# Substitutions in an antibody Fv against ribonuclease P protein component 4

The target, ribonuclease P protein component 4 from Halobacterium salinarum: MASIAAERIDRLHTLARAAARTGDDDRAREYVRLARRLAERNRLTLPPAFRRFTCDDCDAVLVPGRNARVRTRSGHVVVTCDCGTHARYPYTG

The starting Fv: VH: QITLKESGPTLVKPTQTLTLTCTVSGFSLTDYSVHWIRQPPGKALEWLGVITESGIIYYNAAFMSRLTITKDNSKNQVVLTMNNMDPVDTATYYCARDSGGLNYIDYWGQGTLVTVSS VL: DIQMTQSPSSLSASVGDRVTITCKASQDIDDSLAWYQQKPGKAPKLLIYDASKRYTGVPDRFSGSGYGTDFTFTISSLQPEDIATYFCQQYDEIPFTFGQGTKLEIK

Predicted structure:
Amino acid sequence: MASIAAERIDRLHTLARAAARTGDDDRAREYVRLARRLAERNRLTLPPAFRRFTCDDCDAVLVPGRNARVRTRSGHVVVTCDCGTHARYPYTG
Amino acid sequence: QITLKESGPTLVKPTQTLTLTCTVSGFSLTDYSVHWIRQPPGKALEWLGVITESGIIYYNAAFMSRLTITKDNSKNQVVLTMNNMDPVDTATYYCARDSGGLNYIDYWGQGTLVTVSS
Amino acid sequence: DIQMTQSPSSLSASVGDRVTITCKASQDIDDSLAWYQQKPGKAPKLLIYDASKRYTGVPDRFSGSGYGTDFTFTISSLQPEDIATYFCQQYDEIPFTFGQGTKLEIK
């Protein structure tokens, strides 16, 4: 049974992506921060797509080619935020 | 035999939403990523985005504001939705299979020409 | 975004000729480069991946080389069936980008 907190995190993620799509980066960052606080408070793991497309350091929604570089490597991707933070992910999840 | 086939409208009016369906055969969408790529008449190919095996999506930022990619693994379908079409979006649209690892393309669909005009 | 500049944009050659096409990347892409063949009215076909590796079933006359920013595609002895547009693609960084193509014709 999905928790109310998990459902709210999914809504915040959707809102964050929508704000980022239209270039409202400050609002996108706010939604990311809210989702992270909610997950921490409820001891929930953030979804893989959320973790991959948000910066752990500056809470930006990462948009490859705009505020992030995504370089492909054998079996994984390297995501670099404009703030300088790097992360590595399996390309298939 | 590995195949990909694009289907959907061939004529769209400006401001309308384009929906194209890529139907795949000979492989599972749980095993391979699928790209969307378009080619305007007489111009270079443009990469639109990719949906991975696990459902992670990478969009080309130039199109991200009006582009959505989804899939249904059980139906062997990958769907492209592009809002607010304009005559400059006239192109042949391809879906294509990733070789593995967000890499080169090993199989292309036949393509479908979408014309955007009044 | 990584720009792929391909040259020449078109060329004519005779059967049996050696044909060379180049791609230049606007930044270092290591060997993350593929070459495709596209015949009129057809989908592209993969010929070369990782700059120099021939895809399964591709004839030996097709080859590629390069690393970093400068890449070369060669047809060692042109055949009549090689009439097509050839283009490169980088896959080192999203968004993936393509060269504008080289239209190859037989004299």
């Amino acid at each position: 049974m999905a928790s109310i907190a998990a459902e709210r995190i999914d809504r915040l993620h959707t809102l964050a992506r929508a704000a980022a799509r239209t270039g409202d980066d400050d609002r996108a960052r706010e939604y990311v921060r809210l989702a992270r606080r909610l997950a921490e408070r409820n001891r929930l793991t953030l979804p893989p797509a959320f973790r991959r497309f948000t910066c752990d350091d500056c809470d930006a929604v990462l948009v490859p080619g705009r505020n992030a570089r995504v370089r492909t490597r054998s079996g994984h991707v390297v995501v670099t935020c404009d703030c300088g933070t790097h992360a590595r992910y399996p390309y298939t999840g | 035999q590995i195949t990909l086939k694009e289907s959907g409208p061939t004529l769209v009016k400006p401001t309308q939403t384009l929906t194209l369906t890529c139907t795949v055969s000979g492989f599972s969408l749980t095993d391979y990523s699928v790209h969307w790529i378009r080619q305007p008449p007489g111009k270079a190919l443009e990469w639109l985005g990719v949906i991975t095996e696990s459902g992670i999506i990478y969009y080309n930022a130039a199109f991200m504001s009006r582009l959505t990619i989804t899939k249904d693994n059980s139906k062997n379908q990958v769907v492209l939705t592009m809002n607010n079409m304009d005559p400059v979006d006239t192109a042949t649209y391809y879906c294509a299979r990733d070789s593995g690892g967000l890499n080169y393309i090993d199989y292309w669909g036949q393509g479908t020409l979408v014309t955007v005009s009044s | 975004d990584i720009q792929m500049t391909q040259s020449p944009s078109s060329l004519s050659a005779s059967v049996g000729d050696r044909v060379t096409i180049t791609c230049k990347a606007s930044q270092d892409i290591d060997d993350s480069l593929a070459w495709y063949q596209q015949k009129p009215g057809k989908a592209p076909k993969l010929l070369i991946y990782d700059a120099s590796k021939r895809y399964t079933g591709v004839p030996d006359r097709f080859s590629g080389s390069g690393y970093g920013t400068d890449f070369t595609f060669t047809i060692s002895s042109l055949q009549p069936e090689d009439i097509a547009t050839y283009f490169c693609q980088q896959y080192d960084e999203i968004p993936f980008t393509f060269g504008q193509g080289t239209k190859l014709e037989i004299k």

Binder residues are marked HC (heavy chain) or LC (light chain) and numbered sequentially along each chain. Unmarked residues belong to the target. All structures and outcomes here are computed predictions, untested by experiment.

The site includes a target strand running from Arg69 to Arg73, which lies against CDR-L3. CDR-H2 meets the helical residues Arg52 and Phe53 and shares the target's tail, Tyr91 to Gly93, with CDR-H3. The HC framework reaches Arg21 and Val63. Each step modifies the parent, meaning the best design so far.

## 1. LC Q27E+D31T+D92N

With LC Q27E+D31T+D92N, the binder is predicted to grip the target better, and it becomes the parent. In CDR-L1, LC Gln27 only grazes Arg69, whereas glutamate forms a salt bridge with it. LC position 31 has no lasting contact before or after.

In CDR-L3, LC Asn92 gives up the aspartate's salt bridges to Arg71 and Arg73, but hydrogen bonds to Arg73 and keeps the backbone pairing with Thr72. LC Glu93 picks up a bridge to Arg71. This step alone cannot divide the credit among the substitutions.

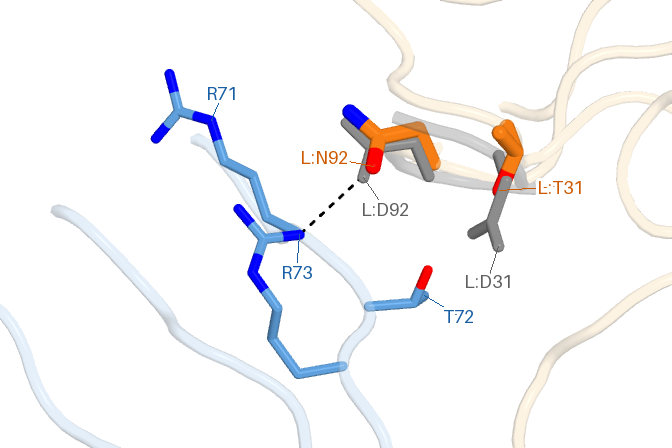
LC D92N and LC D31T with Arg71, Thr72 and Arg73, showing old side chains in gray, new ones in orange and target residues in blue. Throughout, dashed lines are the polar contacts of just the one model drawn; the discussion ignores those that don't recur across predictions.

## 2. LC N92D

Grafting LC N92D onto the parent loosens its predicted grip, so asparagine stays. Aspartate recovers its bridges to Arg71 and Arg73, but LC Glu93 loses its own to Arg71, and HC Ile56 comes off Arg52. The adjacent acids may compete for one arginine. This reversal isolates LC position 92 and shows that a neutral amide can be favored even beside a basic strand.

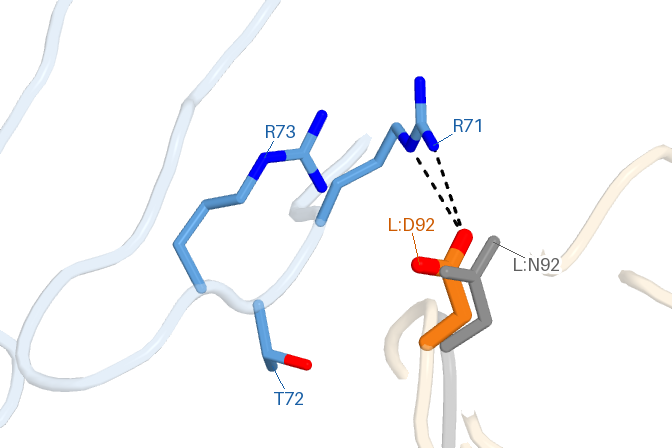
LC N92D with Arg71, Thr72 and Arg73.

## 3. HC S54Y

The substitution here is HC S54Y: predicted binding holds, and the parent is unchanged. The CDR-H2 serine hydrogen bonds to the backbone of Thr92. Tyrosine bonds to the backbones of both Thr92 and Gly93 and rests against them. Meanwhile, HC Tyr58 loses its contacts with Arg52 and Phe53, and HC Glu53 leaves Thr92, so gains and losses plausibly cancel.

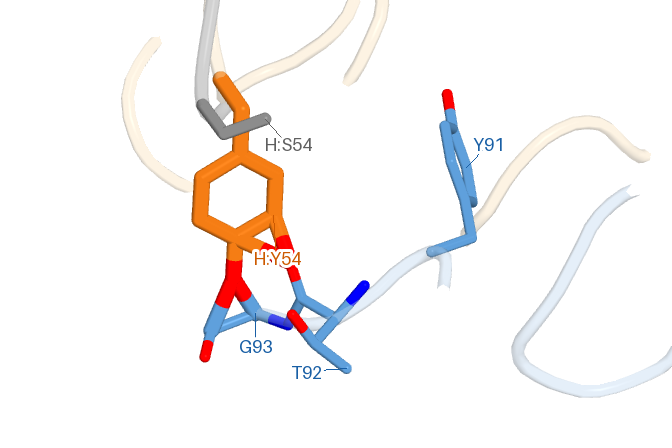
HC S54Y with the target's Tyr91, Thr92 and Gly93.

## 4. LC E93D

With LC E93D, the modelled grip is far worse, and the parent stands. LC Glu93 lies along Arg69 and Arg71 and forms salt bridges with both. Aspartate has the same charge but is one methylene shorter, which suggests that reach matters. The variant cannot be placed reliably on the target, so that explanation remains tentative.

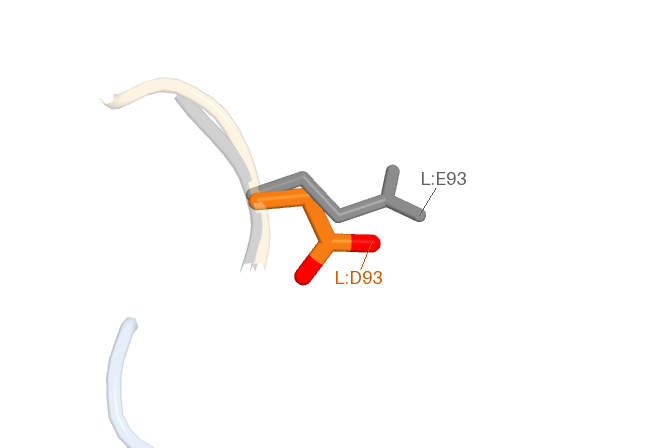
LC E93D, with the old binder overlaid on the new pose and no target residue near enough to draw.

## 5. HC E53S

Introducing HC E53S probably loosens the predicted grip, and it is not carried forward. The CDR-H2 glutamate rests against Thr92, while serine makes no consistent contact and the binder sits differently. The longer side chain may help position the target's tail, although the changed pose makes a local cause hard to assign.

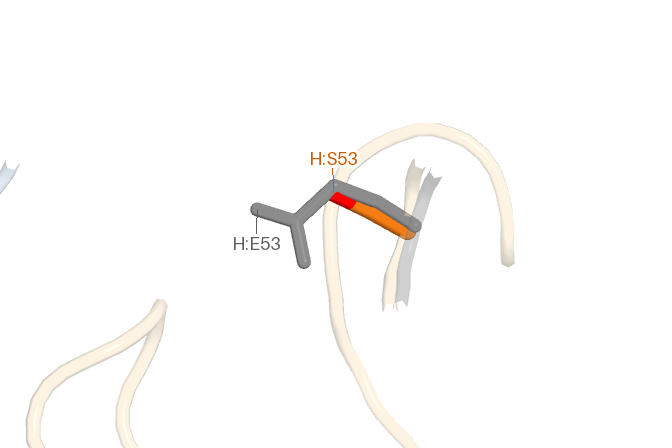
HC E53S, with the old binder overlaid on the new pose and no target residue within drawing range.

## 6. HC I56Q

Next is HC I56Q: computed binding worsens greatly, so isoleucine stays. In CDR-H2, HC Ile56 lies against Arg52 and Phe53, and glutamine keeps only the Arg52 contact. A polar amide is presumably a poor partner for the phenyl ring. New contacts from HC Tyr59 to Arg21 and from HC Ser54 to Thr92 do not make up the difference.

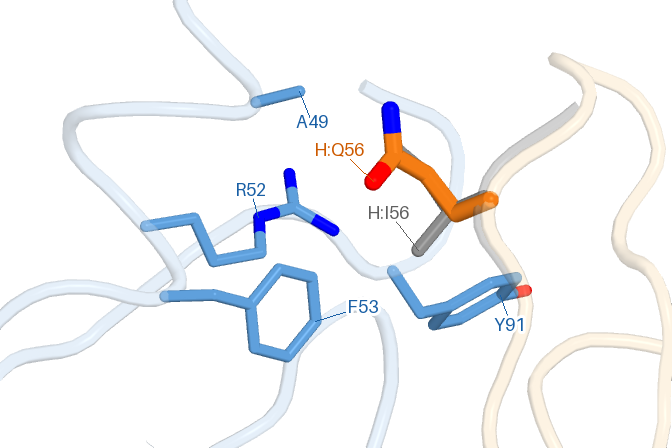
HC I56Q with the target's Ala49, Arg52, Phe53 and Tyr91.

## 7. HC I56E

With HC I56E, the binder is expected to grip worse, and the parent is retained. An acid might seem a natural partner for Arg52, yet no salt bridge forms. Glutamate merely brushes Ala49, Arg52 and Phe53, and HC Ser54 loses its hydrogen bond to Thr92. As with glutamine, the likely cost is the loss of isoleucine's nonpolar packing.

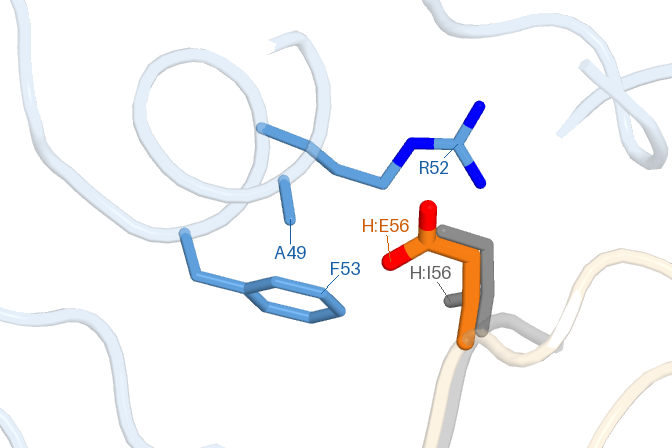
HC I56E with Ala49, Arg52 and Phe53.

## 8. HC I56F + LC I94W+F96T

Grafting HC I56F + LC I94W+F96T onto the parent greatly loosens its predicted grip, and none is kept. HC Phe56 extends the helix contact to Pro48 and Ala49. In CDR-L3, LC Trp94 retains isoleucine's backbone pairing and packing with Val70 and also reaches Thr72, Val77 and Tyr91.

However, LC Thr96 loses the phenylalanine's contact with Thr72, and HC Leu102 comes off the target's Tyr91. The bulky tryptophan may displace useful packing, or the smaller threonine may leave a gap. The combined result cannot separate these possibilities.

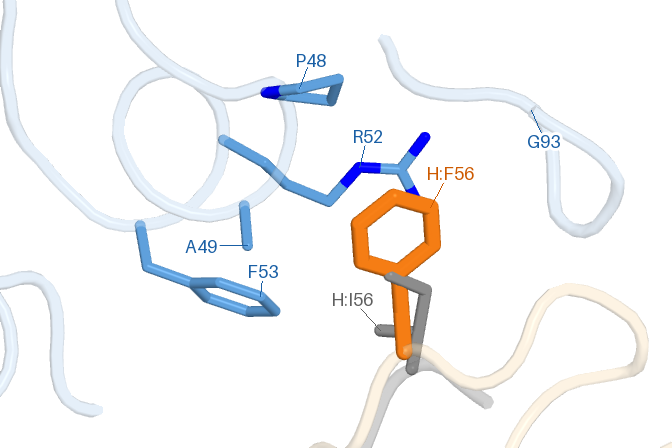
HC I56F with Pro48, Ala49, Arg52, Phe53 and Gly93.

## 9. HC L102I + LC E93F+I94Y

This step combines HC L102I + LC E93F+I94Y: modelled binding worsens, and the parent stands. LC Phe93 still lies along Arg69 and Arg71 but cannot form salt bridges. In CDR-H3, HC Ile102 loses leucine's packing against Tyr91 and only skims Ser74. LC Tyr94 keeps the Val70 contacts and reaches Thr72, which LC Phe96 now leaves. Lost charge pairing is a plausible cause, consistent with step 4, but it is not isolated.

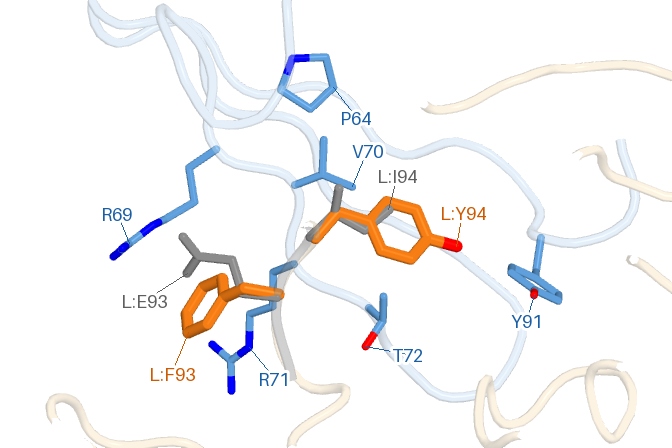
LC E93F+I94Y with the target's Pro64, Arg69, Val70, Arg71, Thr72 and Tyr91.

## 10. LC Y91L

With LC Y91L, the predicted grip is about the same, and the parent keeps tyrosine. This CDR-L3 position hydrogen bonds to Thr72 through its backbone, which leucine does as well. That probably explains why the ring can be exchanged. Added contacts from HC Thr52 and HC Glu53 to Thr92 bring no clear benefit.

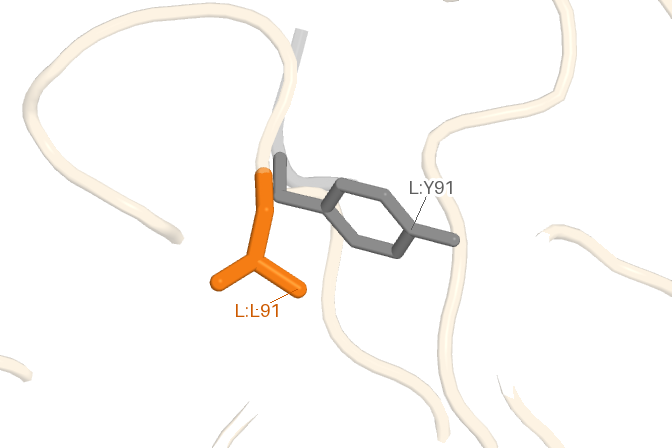
LC Y91L, with no target residue close enough to draw.

## 11. HC I56Y

Adding HC I56Y slightly improves the predicted grip, and this variant becomes the parent. Tyrosine preserves the packing against Arg52 and Phe53, extends it to Ala49 and Gly93, and hydrogen bonds to the Gly93 backbone. Its ring appears to supply the nonpolar surface that glutamine and glutamate lack, while its hydroxyl offers a polar tip suited to the target's tail.

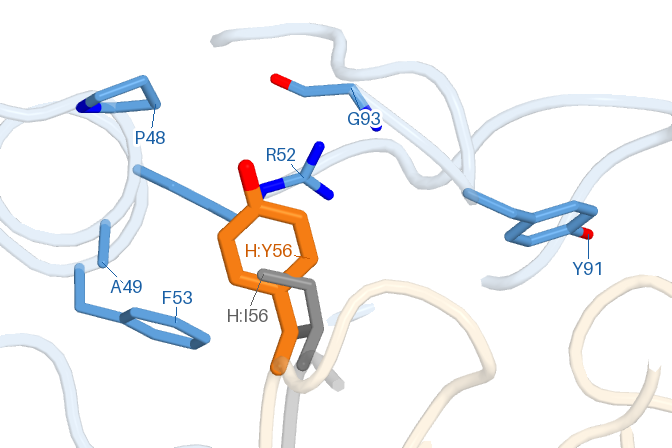
HC I56Y with the target's Pro48, Ala49, Arg52, Phe53, Tyr91 and Gly93.

## 12. HC Y56K

Now consider HC Y56K: computed binding worsens sharply, so tyrosine stays. Lysine removes the ring that spans the helix and Gly93, and in the parent's pose it would put a positive charge near Arg52. Either could be costly, but the modelled complex is too uncertain to tell which contacts survive.

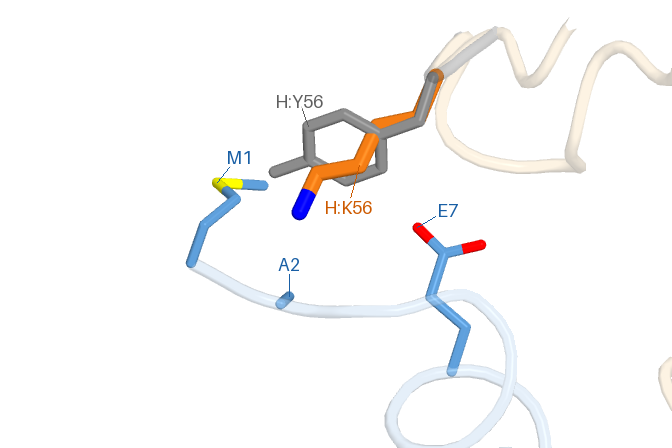
HC Y56K with Met1, Ala2 and Glu7, the old binder overlaid on the new pose.

## 13. HC Y59W+G101M + LC N92Y

With HC Y59W+G101M + LC N92Y, the binder is predicted to grip far worse, and the set is dropped. In CDR-H2, HC Trp59 presses against Arg17 and Arg21, where tyrosine only grazes Arg21 and Pro64. In CDR-H3, HC Met101 trades glycine's backbone hydrogen bond to Tyr91 for packing against Gly75 and Tyr91.

LC Tyr92 lies along Arg71 and Arg73 and still bonds to Arg73, but loses the backbone pairing with Thr72. HC Tyr56 also releases Gly93. The added bulk may disrupt backbone hydrogen bonding, though no single substitution can be blamed.

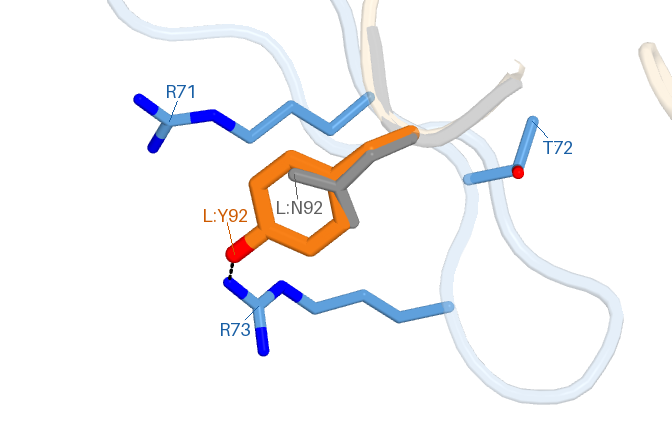
LC N92Y with Arg71, Thr72 and Arg73.

## 14. HC Y56I + LC E27Q+N92D

Grafting HC Y56I + LC E27Q+N92D onto the parent greatly loosens its modelled grip, so the parent stands. Each substitution restores a starting residue. HC Ile56 keeps the helix contacts but loses Gly93, and LC Gln27 gives up the bridge to Arg69. LC Asp92 bridges to Arg71 but loses the hydrogen bond to Arg73. The result agrees with steps 2 and 11, while leaving the separate contribution of LC Glu27 unknown.

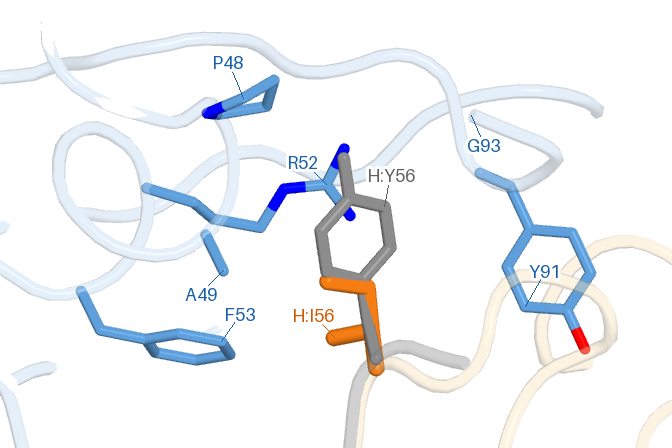
HC Y56I with the target's Pro48, Ala49, Arg52, Phe53, Tyr91 and Gly93.

## 15. HC N103K

The substitution in this step is HC N103K: predicted binding improves slightly, and the variant becomes the parent. Neither asparagine nor lysine at this CDR-H3 position makes a persistent contact with the target. An effect on loop shape is possible, but the contacts do not explain the gain.

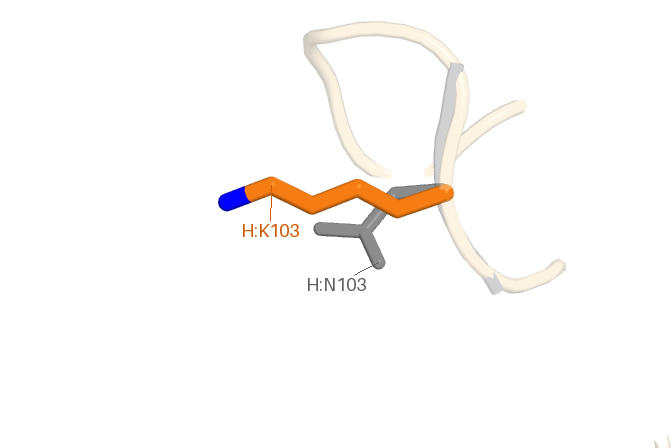
HC N103K, with no target residue near enough to show.

## 16. HC I57Y + LC P95S+F96Q

With HC I57Y + LC P95S+F96Q, the expected grip is far worse, and the parent is kept. In CDR-H2, HC Tyr57 exchanges a faint contact with Phe53 for packing and a hydrogen bond with Arg17. LC Ser95, like the proline, hardly meets the target, and LC Gln96 loses the packing against Thr72.

LC Tyr91 also loses its backbone hydrogen bond to Thr72, and LC Asn92 its backbone pairing. Removing a rigid proline and an aromatic neighbor may unsettle CDR-L3, although the substitutions are not tested separately.

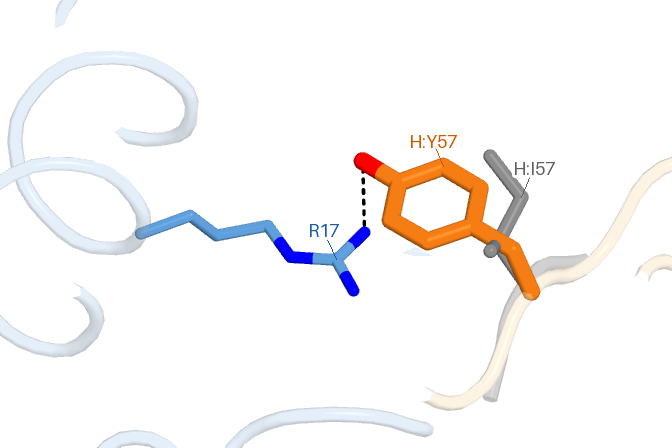
HC I57Y with Arg17.

## What this target wants from a binder

The best design carries HC I56Y+N103K + LC Q27E+D31T+D92N. It is predicted to bind far better than the starting Fv, and its interface is modelled with confidence.

Its sequence: VH: QITLKESGPTLVKPTQTLTLTCTVSGFSLTDYSVHWIRQPPGKALEWLGVITESGYIYYNAAFMSRLTITKDNSKNQVVLTMNNMDPVDTATYYCARDSGGLKYIDYWGQGTLVTVSS VL: DIQMTQSPSSLSASVGDRVTITCKASEDIDTSLAWYQQKPGKAPKLLIYDASKRYTGVPDRFSGSGYGTDFTFTISSLQPEDIATYFCQQYNEIPFTFGQGTKLEIK

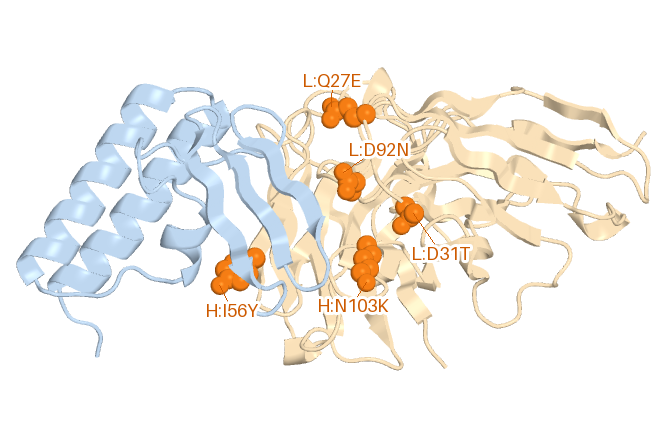
The whole final complex, with the target in pale blue, the binder in pale orange and side chains that differ from the start as orange spheres.

Along the Arg69 to Arg73 strand, the predictions favor backbone pairing through LC positions 92 and 94, supported by well-placed charge. That means glutamate at LC 93, long enough to reach Arg69 and Arg71, and neutral asparagine at LC 92. LC Glu27 adds a bridge to Arg69, though its benefit is seen only in combination. LC 91 accepts either tyrosine or leucine.

Against Arg52 and Phe53, the predictions favor a largely nonpolar side chain at HC 56, with tyrosine slightly ahead of isoleucine. At the target's tail, glutamate is probably preferable to serine at HC 53, while HC 54 tolerates serine or tyrosine. Lysine at HC 103 gives a small, unexplained advantage.

The predictions argue against aspartate at LC 92 or 93, and against glutamine, glutamate or lysine at HC 56. They also suggest keeping LC Ile94, LC Pro95, LC Phe96, HC Gly101 and HC Leu102, although that evidence comes only from combined substitutions. In these models, extra contact from larger side chains does not compensate for losing the existing backbone bonds, salt bridges and packing.